# Fitting a minibinder to a YceI-like domain

A binding site built largely from β-strands poses a mixed chemical problem when nonpolar and charged side chains lie side by side. A partner has to cover the nonpolar groups without stripping water from charges that it cannot pair. Here the target is a lipid/polyisoprenoid-binding YceI-like domain-containing protein from unclassified Flavobacteriaceae, and the partner is a 72-residue minibinder that meets it with two helices. All structures and binding changes described here are computed predictions rather than experimental observations.

Target sequence: MKRILCWIIVMFSWTSTAQDKWMLDSENSIIIYEASHFLHDWSGINDNVKGVLLEQEGNFQKIAIAMYIRDFDSKNDNRDNNALEILDVLKFPKIEFFSEKITTATDSLSFNGELSFHGIRLNKTIFASANATENTFVLKGAFKMILSEFEVPLPSFMLRKMEDEIAIKYALHFKKPNR

Starting binder sequence: MKQLEEDLDTYQRYAALPGLSDEEAIRRFVDDTDRRHQIRLRREAALANGEEPDDSGFAEIQAELDEVDAAQ

A model of the two together, with the target as the first chain:
């Protein structure tokens, strides 16, 4: 009985090697932030996002997303440069999200993972709508970030602080590369 | 696209390192990709100004990847 168990364990190790890698297609993917101060709203777009989505036997196992803060473009260079200084991007140049807890529902995914921004790591659950084709997988969604939770100082102008809440919207296209 | 295939190759090289977490592998992949992008932007700018491009940055990246492969 004990010897049969040892062989079964070895056989299990042999059967768990297949894994599909879905690479984020930066050219077709975007992340948008929306911010506000007083009655003034603005947005920035990042179209240089990188990521990997790992799948095994039809089940998504892990996702990793990363982007450089300097790649956000609000169409206002002075505003973008001020943001880089406030966020201390020489020290904290990237935004990262990593998850190993992915729950699949009918037309959506839930990612329980760690969001890293401004040197702070926070656990977040992010919900995305999902649309799959033969070799393309698209995740779309929105969530809110609270800048003070990441210890970001809120600039004041005319004795009013910037809004603490930032809306994030995204459309992330993943593809299996041809091999 | 050739960029997506290059991204996969770069990611897989770092992901194959023993003892490297998936999180660290993606970070190295992203850093490598950004360095290549910045070098390409500088090359485009030099050509637009009628200057000789400096492609030594690509050789540096390749040498670092060769050292990574040798460390296995």
């Amino acid at each position: 009985m004990k010897r049969i168990l040892c062989w079964i364990i070895v056989m299990f190790s042999w059967t768990s090697t297949a894994q599909d890698k879905w690479m984020l297609d930066s050219e077709n993917s975007i992340i948008i932030y929306e911010a506000s101060h007083f009655l003034h709203d603005w947005s920035g777009i990042n179209d240089n996002v990188k990521g990997v989505l790992l799948e095994q036997e039809g089940n998504f196992q892990k996702i990793a997303i990363a982007m450089y803060i300097r790649d956000f473009d609000s169409k206002n260079d002075n505003r973008d440069n001020n943001a880089l200084e406030i966020l201390d991007v020489l020290k904290f140049p990237k935004i990262e999200f990593f998850s190993e807890k992915i729950t699949t529902a009918t037309d959506s995914l839930s990612f329980n993972g760690e969001l890293s921004f401004h040197g702070i790591r926070l656990n977040k659950t992010i919900f995305a709508s999902a649309n799959a084709t033969e070799n393309t997988f698209v995740l779309k969604g929105a969530f809110k970030m609270i800048l003070s939770e990441f210890e970001v100082p809120l600039p004041s102008f005319m004795l009013r602080k910037m809004e603490d809440e930032i809306a994030i919207k995204y459309a992330l296209h993943f593809k299996k590369p041809n091999r | 696209m050739k960029q997506l295939e290059e991204d996969l190759d770069t990611y897989q090289r770092y992901a194959a390192l023993p003892g490297l977490s998936d999180e660290e592998a993606i970070r190295r992949f992203v850093d490598d990709t950004d360095r290549r992008h910045q070098i390409r932007l500088r090359r485009e700018a030099a050509l637009a100004n009628g200057e000789e491009p400096d492609d030594s940055g690509f050789a540096e990246i390749q040498a670092e990847l060769d050292e990574v492969d040798a460390a296995q």

Each round mutates the running best, initially the starting design, and compares the variant with it. Mutations always refer to the binder.

## Round 1: Arg27Asn + Asp34Tyr

On helix 2, Arg27 forms a salt bridge with target Glu96, while Asp34 pairs with target Arg70 and rests against Tyr68. Each also lies near a like charge, target Arg121 and Asp71 respectively.

The variant shows reduced predicted binding and is set aside. It has no reliable modelled placement. Losing both salt bridges plausibly outweighs any relief from repulsion, although the effects of the two mutations cannot be separated.

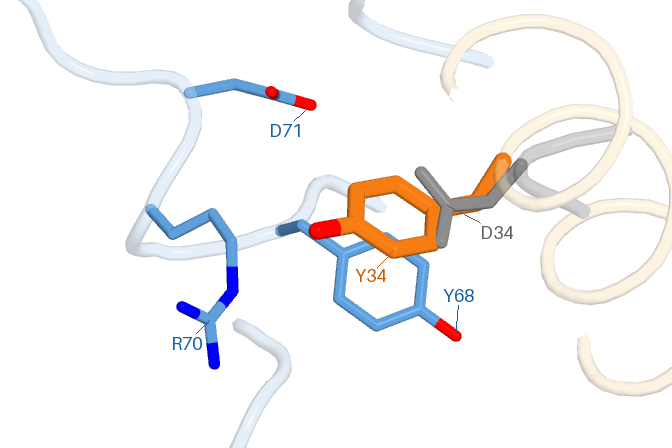
Asp34Tyr is shown near target Tyr68, Arg70 and Asp71, with the old side chain gray, the new one orange and target residues blue. These views use one predicted model apiece and draw its polar contacts as dashes; some don't hold up in repeat predictions, and the text doesn't count them.

## Round 2: Phe29Trp

Phe29, on helix 2, lies against target Met23. The Phe29Trp variant is predicted to bind worse, so phenylalanine stays.

The new contacts are uncertain. Methionine generally makes a good partner for aromatic rings, so the likelier difficulty is fitting the larger indole into the available space.

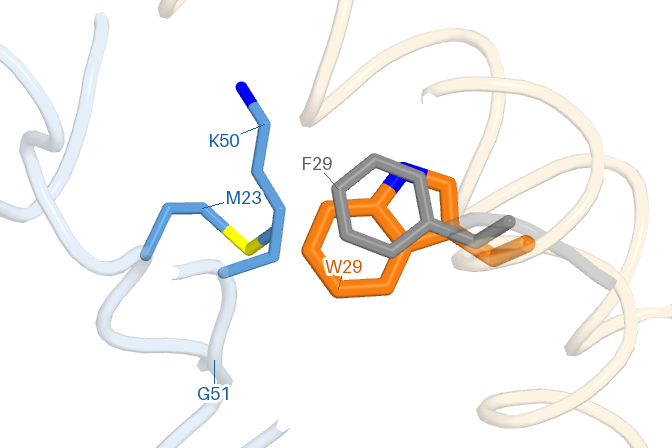
Phe29Trp is shown with target Met23, Lys50 and Gly51.

## Round 3: Asp7Tyr

Asp7, on helix 1, forms a salt bridge with target Lys50. Computed against the running best, Asp7Tyr is unfavorable for binding and is dropped.

No dependable bound structure emerges. Tyrosine removes the negative charge and adds a bulky ring, and either change could account for the loss.

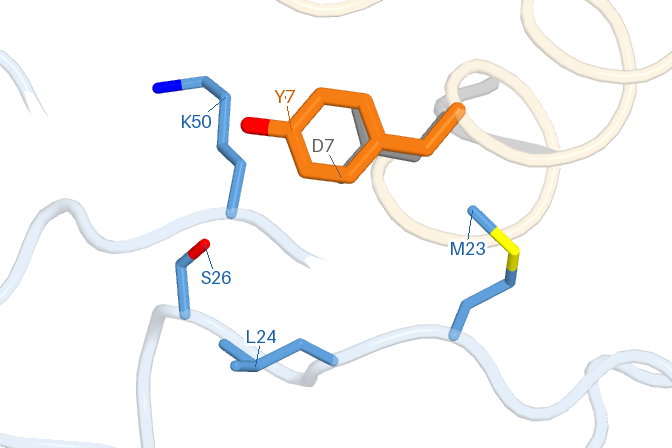
Asp7Tyr is shown with target Met23, Leu24, Ser26 and Lys50.

## Round 4: Ile26Val + Arg27Gln

Ile26, on helix 2, touches the nonpolar target residues Val52 and Ala64, and its neighbor Arg27 pairs with target Glu96. The variant is expected to keep roughly the affinity of the running best, which stays in place.

Val26 reaches the same partners as isoleucine, whereas Gln27 only grazes target Lys94, Glu96 and Arg121. Elsewhere, binder Asp7 gains packing against target Lys50, and binder Leu8 and Gln12 lose touch with target Lys21. The salt bridge at position 27 appears dispensable here, unless the other changes offset its loss.

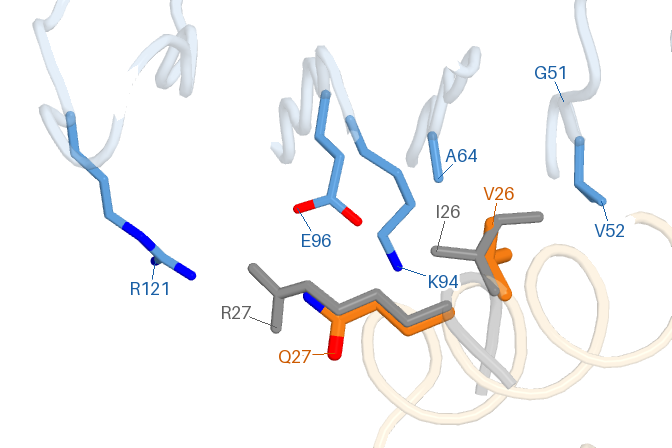
Ile26Val + Arg27Gln is shown with target Val52, Ala64, Lys94, Glu96 and Arg121.

## Round 5: Asp31Ala

Asp31, on helix 2, makes a hydrogen bond to target Tyr68 and a salt bridge with target Lys94. With Asp31Ala, predicted affinity is maintained, and the running best is unchanged.

Alanine loses both interactions and merely brushes Tyr68. These polar contacts may earn little more than it costs to pull the groups away from water.

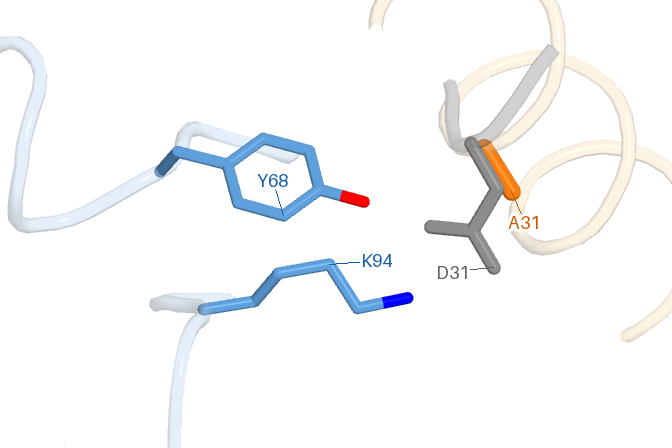
Asp31Ala is shown with target Tyr68 and Lys94.

## Round 6: Gln3Trp

Gln3, near the start of helix 1, makes only glancing contact with target Lys50. The affinity prediction for Gln3Trp comes out flat, and the mutation is not retained.

Tryptophan settles against target Leu24 and Asp25. This added contact may be too exposed to repay the cost of holding a large side chain still.

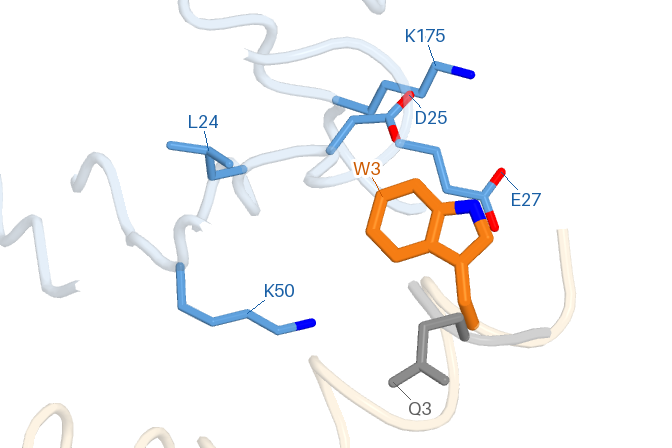
Gln3Trp is shown with target Leu24, Asp25, Glu27, Lys50 and Lys175.

## Round 7: Leu4Asp

Leu4, on helix 1, nestles among target Met23, Asp25, Lys175 and Pro177. The Leu4Asp variant shows weaker predicted binding and is discarded.

Its position on the target cannot be assigned with confidence. Aspartate probably sacrifices nonpolar packing while bringing a negative charge close to target Asp25.

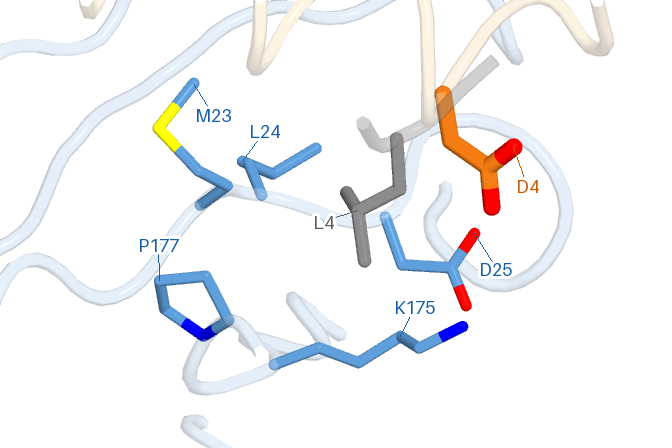
Leu4Asp is shown with target Met23, Asp25, Lys175 and Pro177.

## Round 8: Ile26Tyr

Tyrosine replaces Ile26, which contacts target Val52 and Ala64. This variant is predicted to bind worse, so isoleucine remains.

There is no trustworthy model of the new contacts. The ring may fit poorly, or its hydroxyl may be buried in a nonpolar patch without a hydrogen-bond partner. This round alone cannot distinguish the two explanations.

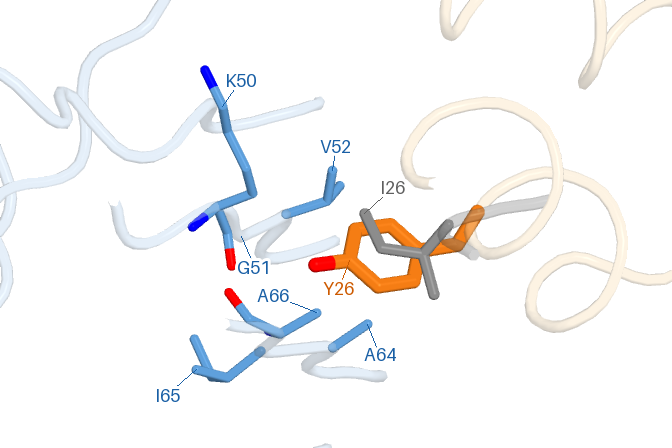
Ile26Tyr is shown with target Lys50, Gly51, Val52, Ala64, Ile65 and Ala66.

## Round 9: Glu23Lys

Glu23, on helix 2, leans on target Phe98 near the like charge of target Glu114. Computed against the running best, Glu23Lys is neutral for binding and is not adopted.

Lysine keeps the Phe98 contact and forms a salt bridge with Glu114, but it also approaches target Arg121. The reversal seems to exchange one repulsion for another, with little net benefit from the new pair.

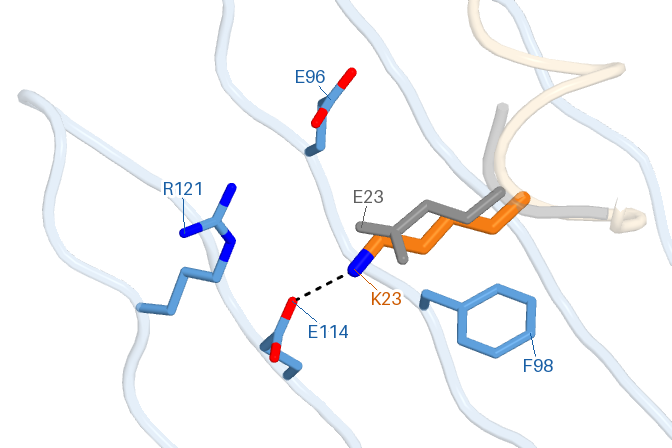
Glu23Lys is shown with target Glu96, Phe98, Glu114 and Arg121.

## Round 10: Val30Phe + Thr33Gln

On helix 2, Val30 touches target Lys50 and Ala66, and Thr33 also meets Lys50. The variant is expected to match the affinity of the running best and does not replace it.

Phe30 extends its contacts to target Gly51, Val52 and Ala64, while Gln33 stays against Lys50. However, the binder shifts. Its Asp7 and Asp34 lose their salt bridges to target Lys50 and Arg70, and its Ile26 leaves target Val52. The gains and losses plausibly cancel.

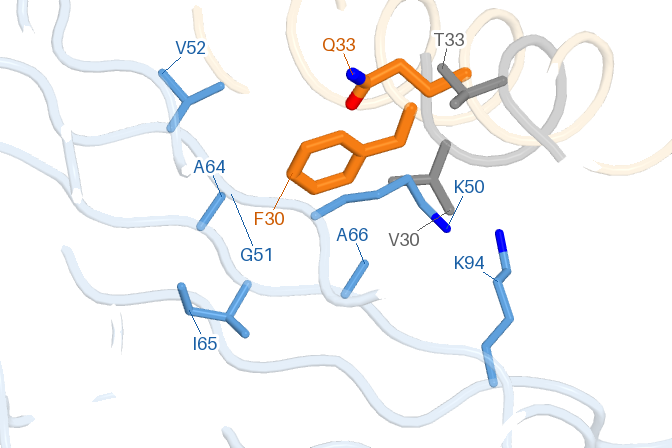
Val30Phe + Thr33Gln is shown with target Lys50, Gly51, Val52, Ala64 and Ala66.

## Round 11: Gln3Glu

This mutation adds a negative charge at Gln3, which only skims target Lys50. Predicted affinity is essentially maintained, and glutamine stays.

Glu3 forms a salt bridge with Lys50 but lies near target Glu27. Repulsion may offset the attraction, and the lysine already has a partner in binder Asp7.

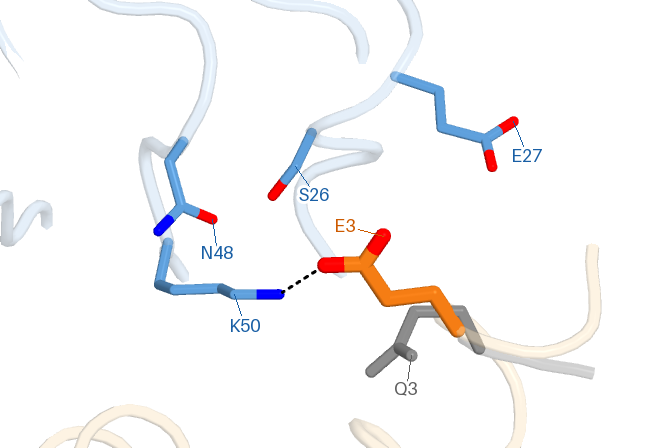
Gln3Glu is shown with target Ser26, Glu27, Asn48 and Lys50.

## Round 12: Ile26Phe

Phenylalanine replaces Ile26, which still rests on target Val52 and Ala64. The affinity prediction rises sharply, and the Ile26Phe variant becomes the running best.

The ring keeps both partners and also reaches target Lys50, Gly51, Ile65, Ala66 and Phe98. Binder Arg27 gains contact with target Phe98, while binder Thr33 leaves target Lys50. The small glycine and alanine residues probably form a shallow floor that a flat ring covers more fully than isoleucine or valine can. Because tyrosine differs only by a hydroxyl, that group now looks the likely liability in round 8, through its polarity or its added length.

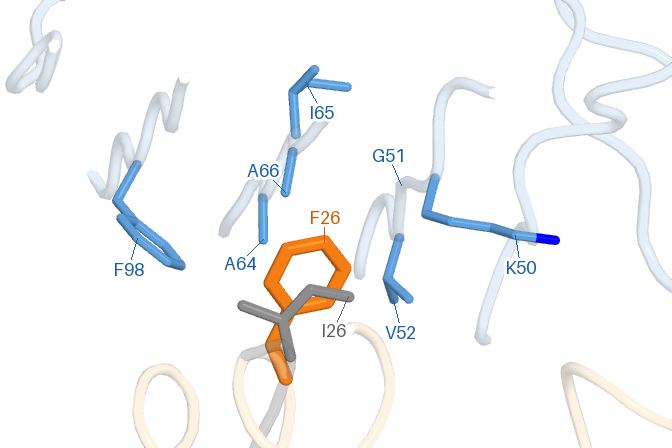
Ile26Phe is shown with target Lys50, Gly51, Val52, Ala64, Ile65, Ala66 and Phe98.

## Round 13: Glu23Asp + Phe26Gln

In the running best, Glu23 touches target Phe98 and lies near target Glu100, while Phe26 covers the patch around target Val52 and Ala64. The variant shows greatly reduced predicted binding and is rejected.

No convincing bound arrangement is obtained. Exchanging the ring for a polar amide is the likely main cause, given round 12, but shortening residue 23 may contribute.

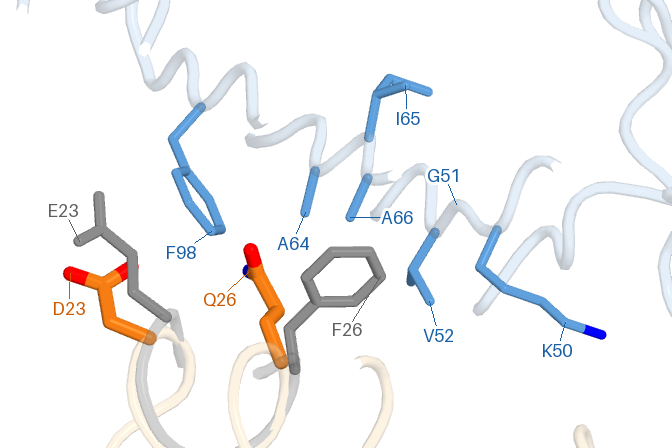
Glu23Asp + Phe26Gln is laid onto the earlier design's pose, with target Gly51, Val52, Ala64, Ala66 and Phe98.

## Round 14: Leu8Gln + Asp32Val

Leu8, on helix 1, contacts target Lys21, Met23 and Pro177, whereas Asp32, on helix 2, has no persistent target contact. Computed against the running best, the pair is favorable for binding, and both mutations are carried forward.

Gln8 retains only the Met23 contact, and Val32 likewise finds no steady partner on the target. Binder Gln3, Asp7 and Ala15 gain packing against target Glu27, Lys50 and Lys21, respectively, while binder Leu4 and Gln12 lose target Pro177 and Lys21. Helix 1 may settle differently, but the contacts do not clearly explain the gain, and neither mutation can be credited alone.

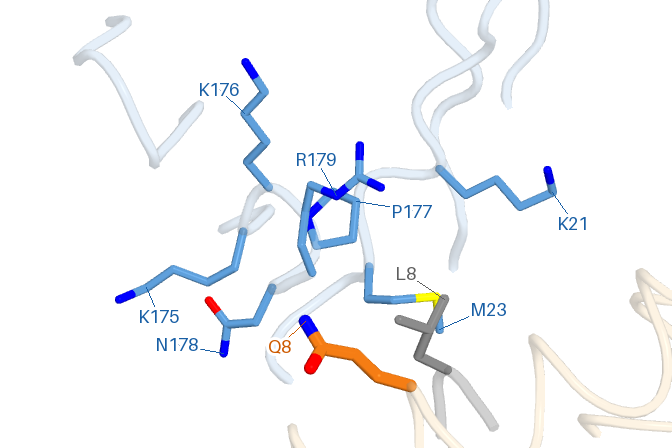
Leu8Gln is shown with target Lys21, Met23, Lys175 and Pro177.

## Round 15: Phe29Tyr

Phe29 now lies against target Met23 and Lys50. The Phe29Tyr variant is expected to keep about the same affinity, so the running best stands.

Tyrosine preserves both contacts, although binder Asp7 loses its packing against Lys50. This position seems to have room for a hydroxyl, even though the broader tryptophan fares poorly in the starting design.

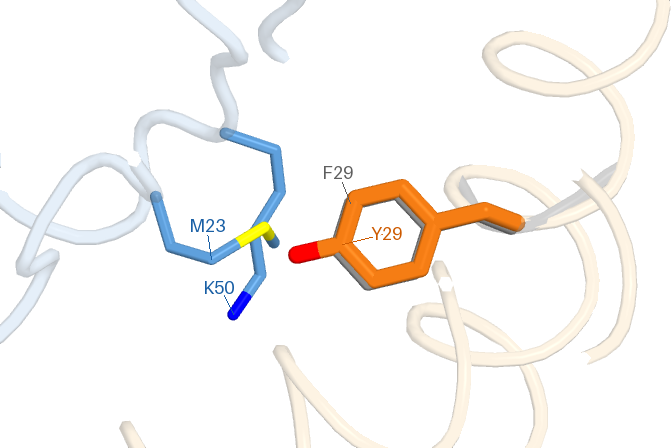
Phe29Tyr is shown with target Met23 and Lys50.

## The resulting design and the target's preferences

The overall best design is the round 14 variant, which carries Leu8Gln + Ile26Phe + Asp32Val. It is predicted to bind far better than the start, and its interface is modelled with confidence.

Final binder sequence: MKQLEEDQDTYQRYAALPGLSDEEAFRRFVDVTDRRHQIRLRREAALANGEEPDDSGFAEIQAELDEVDAAQ

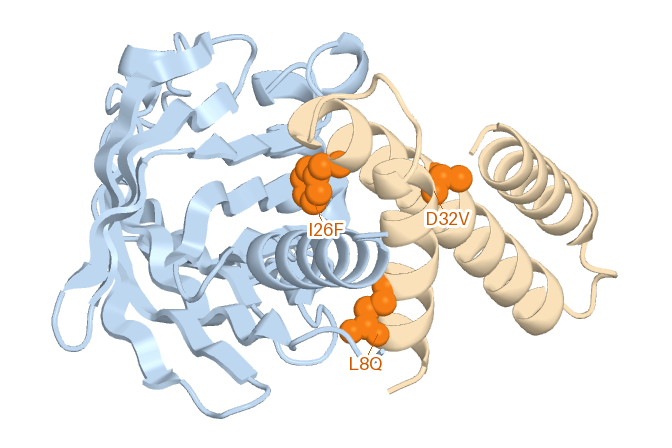
The whole final complex is shown with the target pale blue, the binder pale orange and the side chains that differ from the start as orange spheres.

Above all, the predictions favor phenylalanine at binder position 26, lying across the target strands around Gly51, Val52, Ala64 and Ala66. They also favor nonpolar leucine at position 4, aspartate at position 7 to pair with target Lys50, and phenylalanine or tyrosine at position 29 against target Met23. Gln8 and Val32 are supported only as a pair.

Binder positions 3, 23 and 31 are more permissive, as making or breaking a salt bridge there changes predicted binding little. Added bulk at positions 30 and 33 shifts the binder without a net gain.

The predictions argue against tyrosine and probably glutamine at position 26, aspartate at 4, tyrosine at 7, tryptophan at 29, and the combination Arg27Asn + Asp34Tyr. The favored binder covers the target's nonpolar patch with a plain aromatic ring and preserves the packing and the Lys50 charge pair beside it.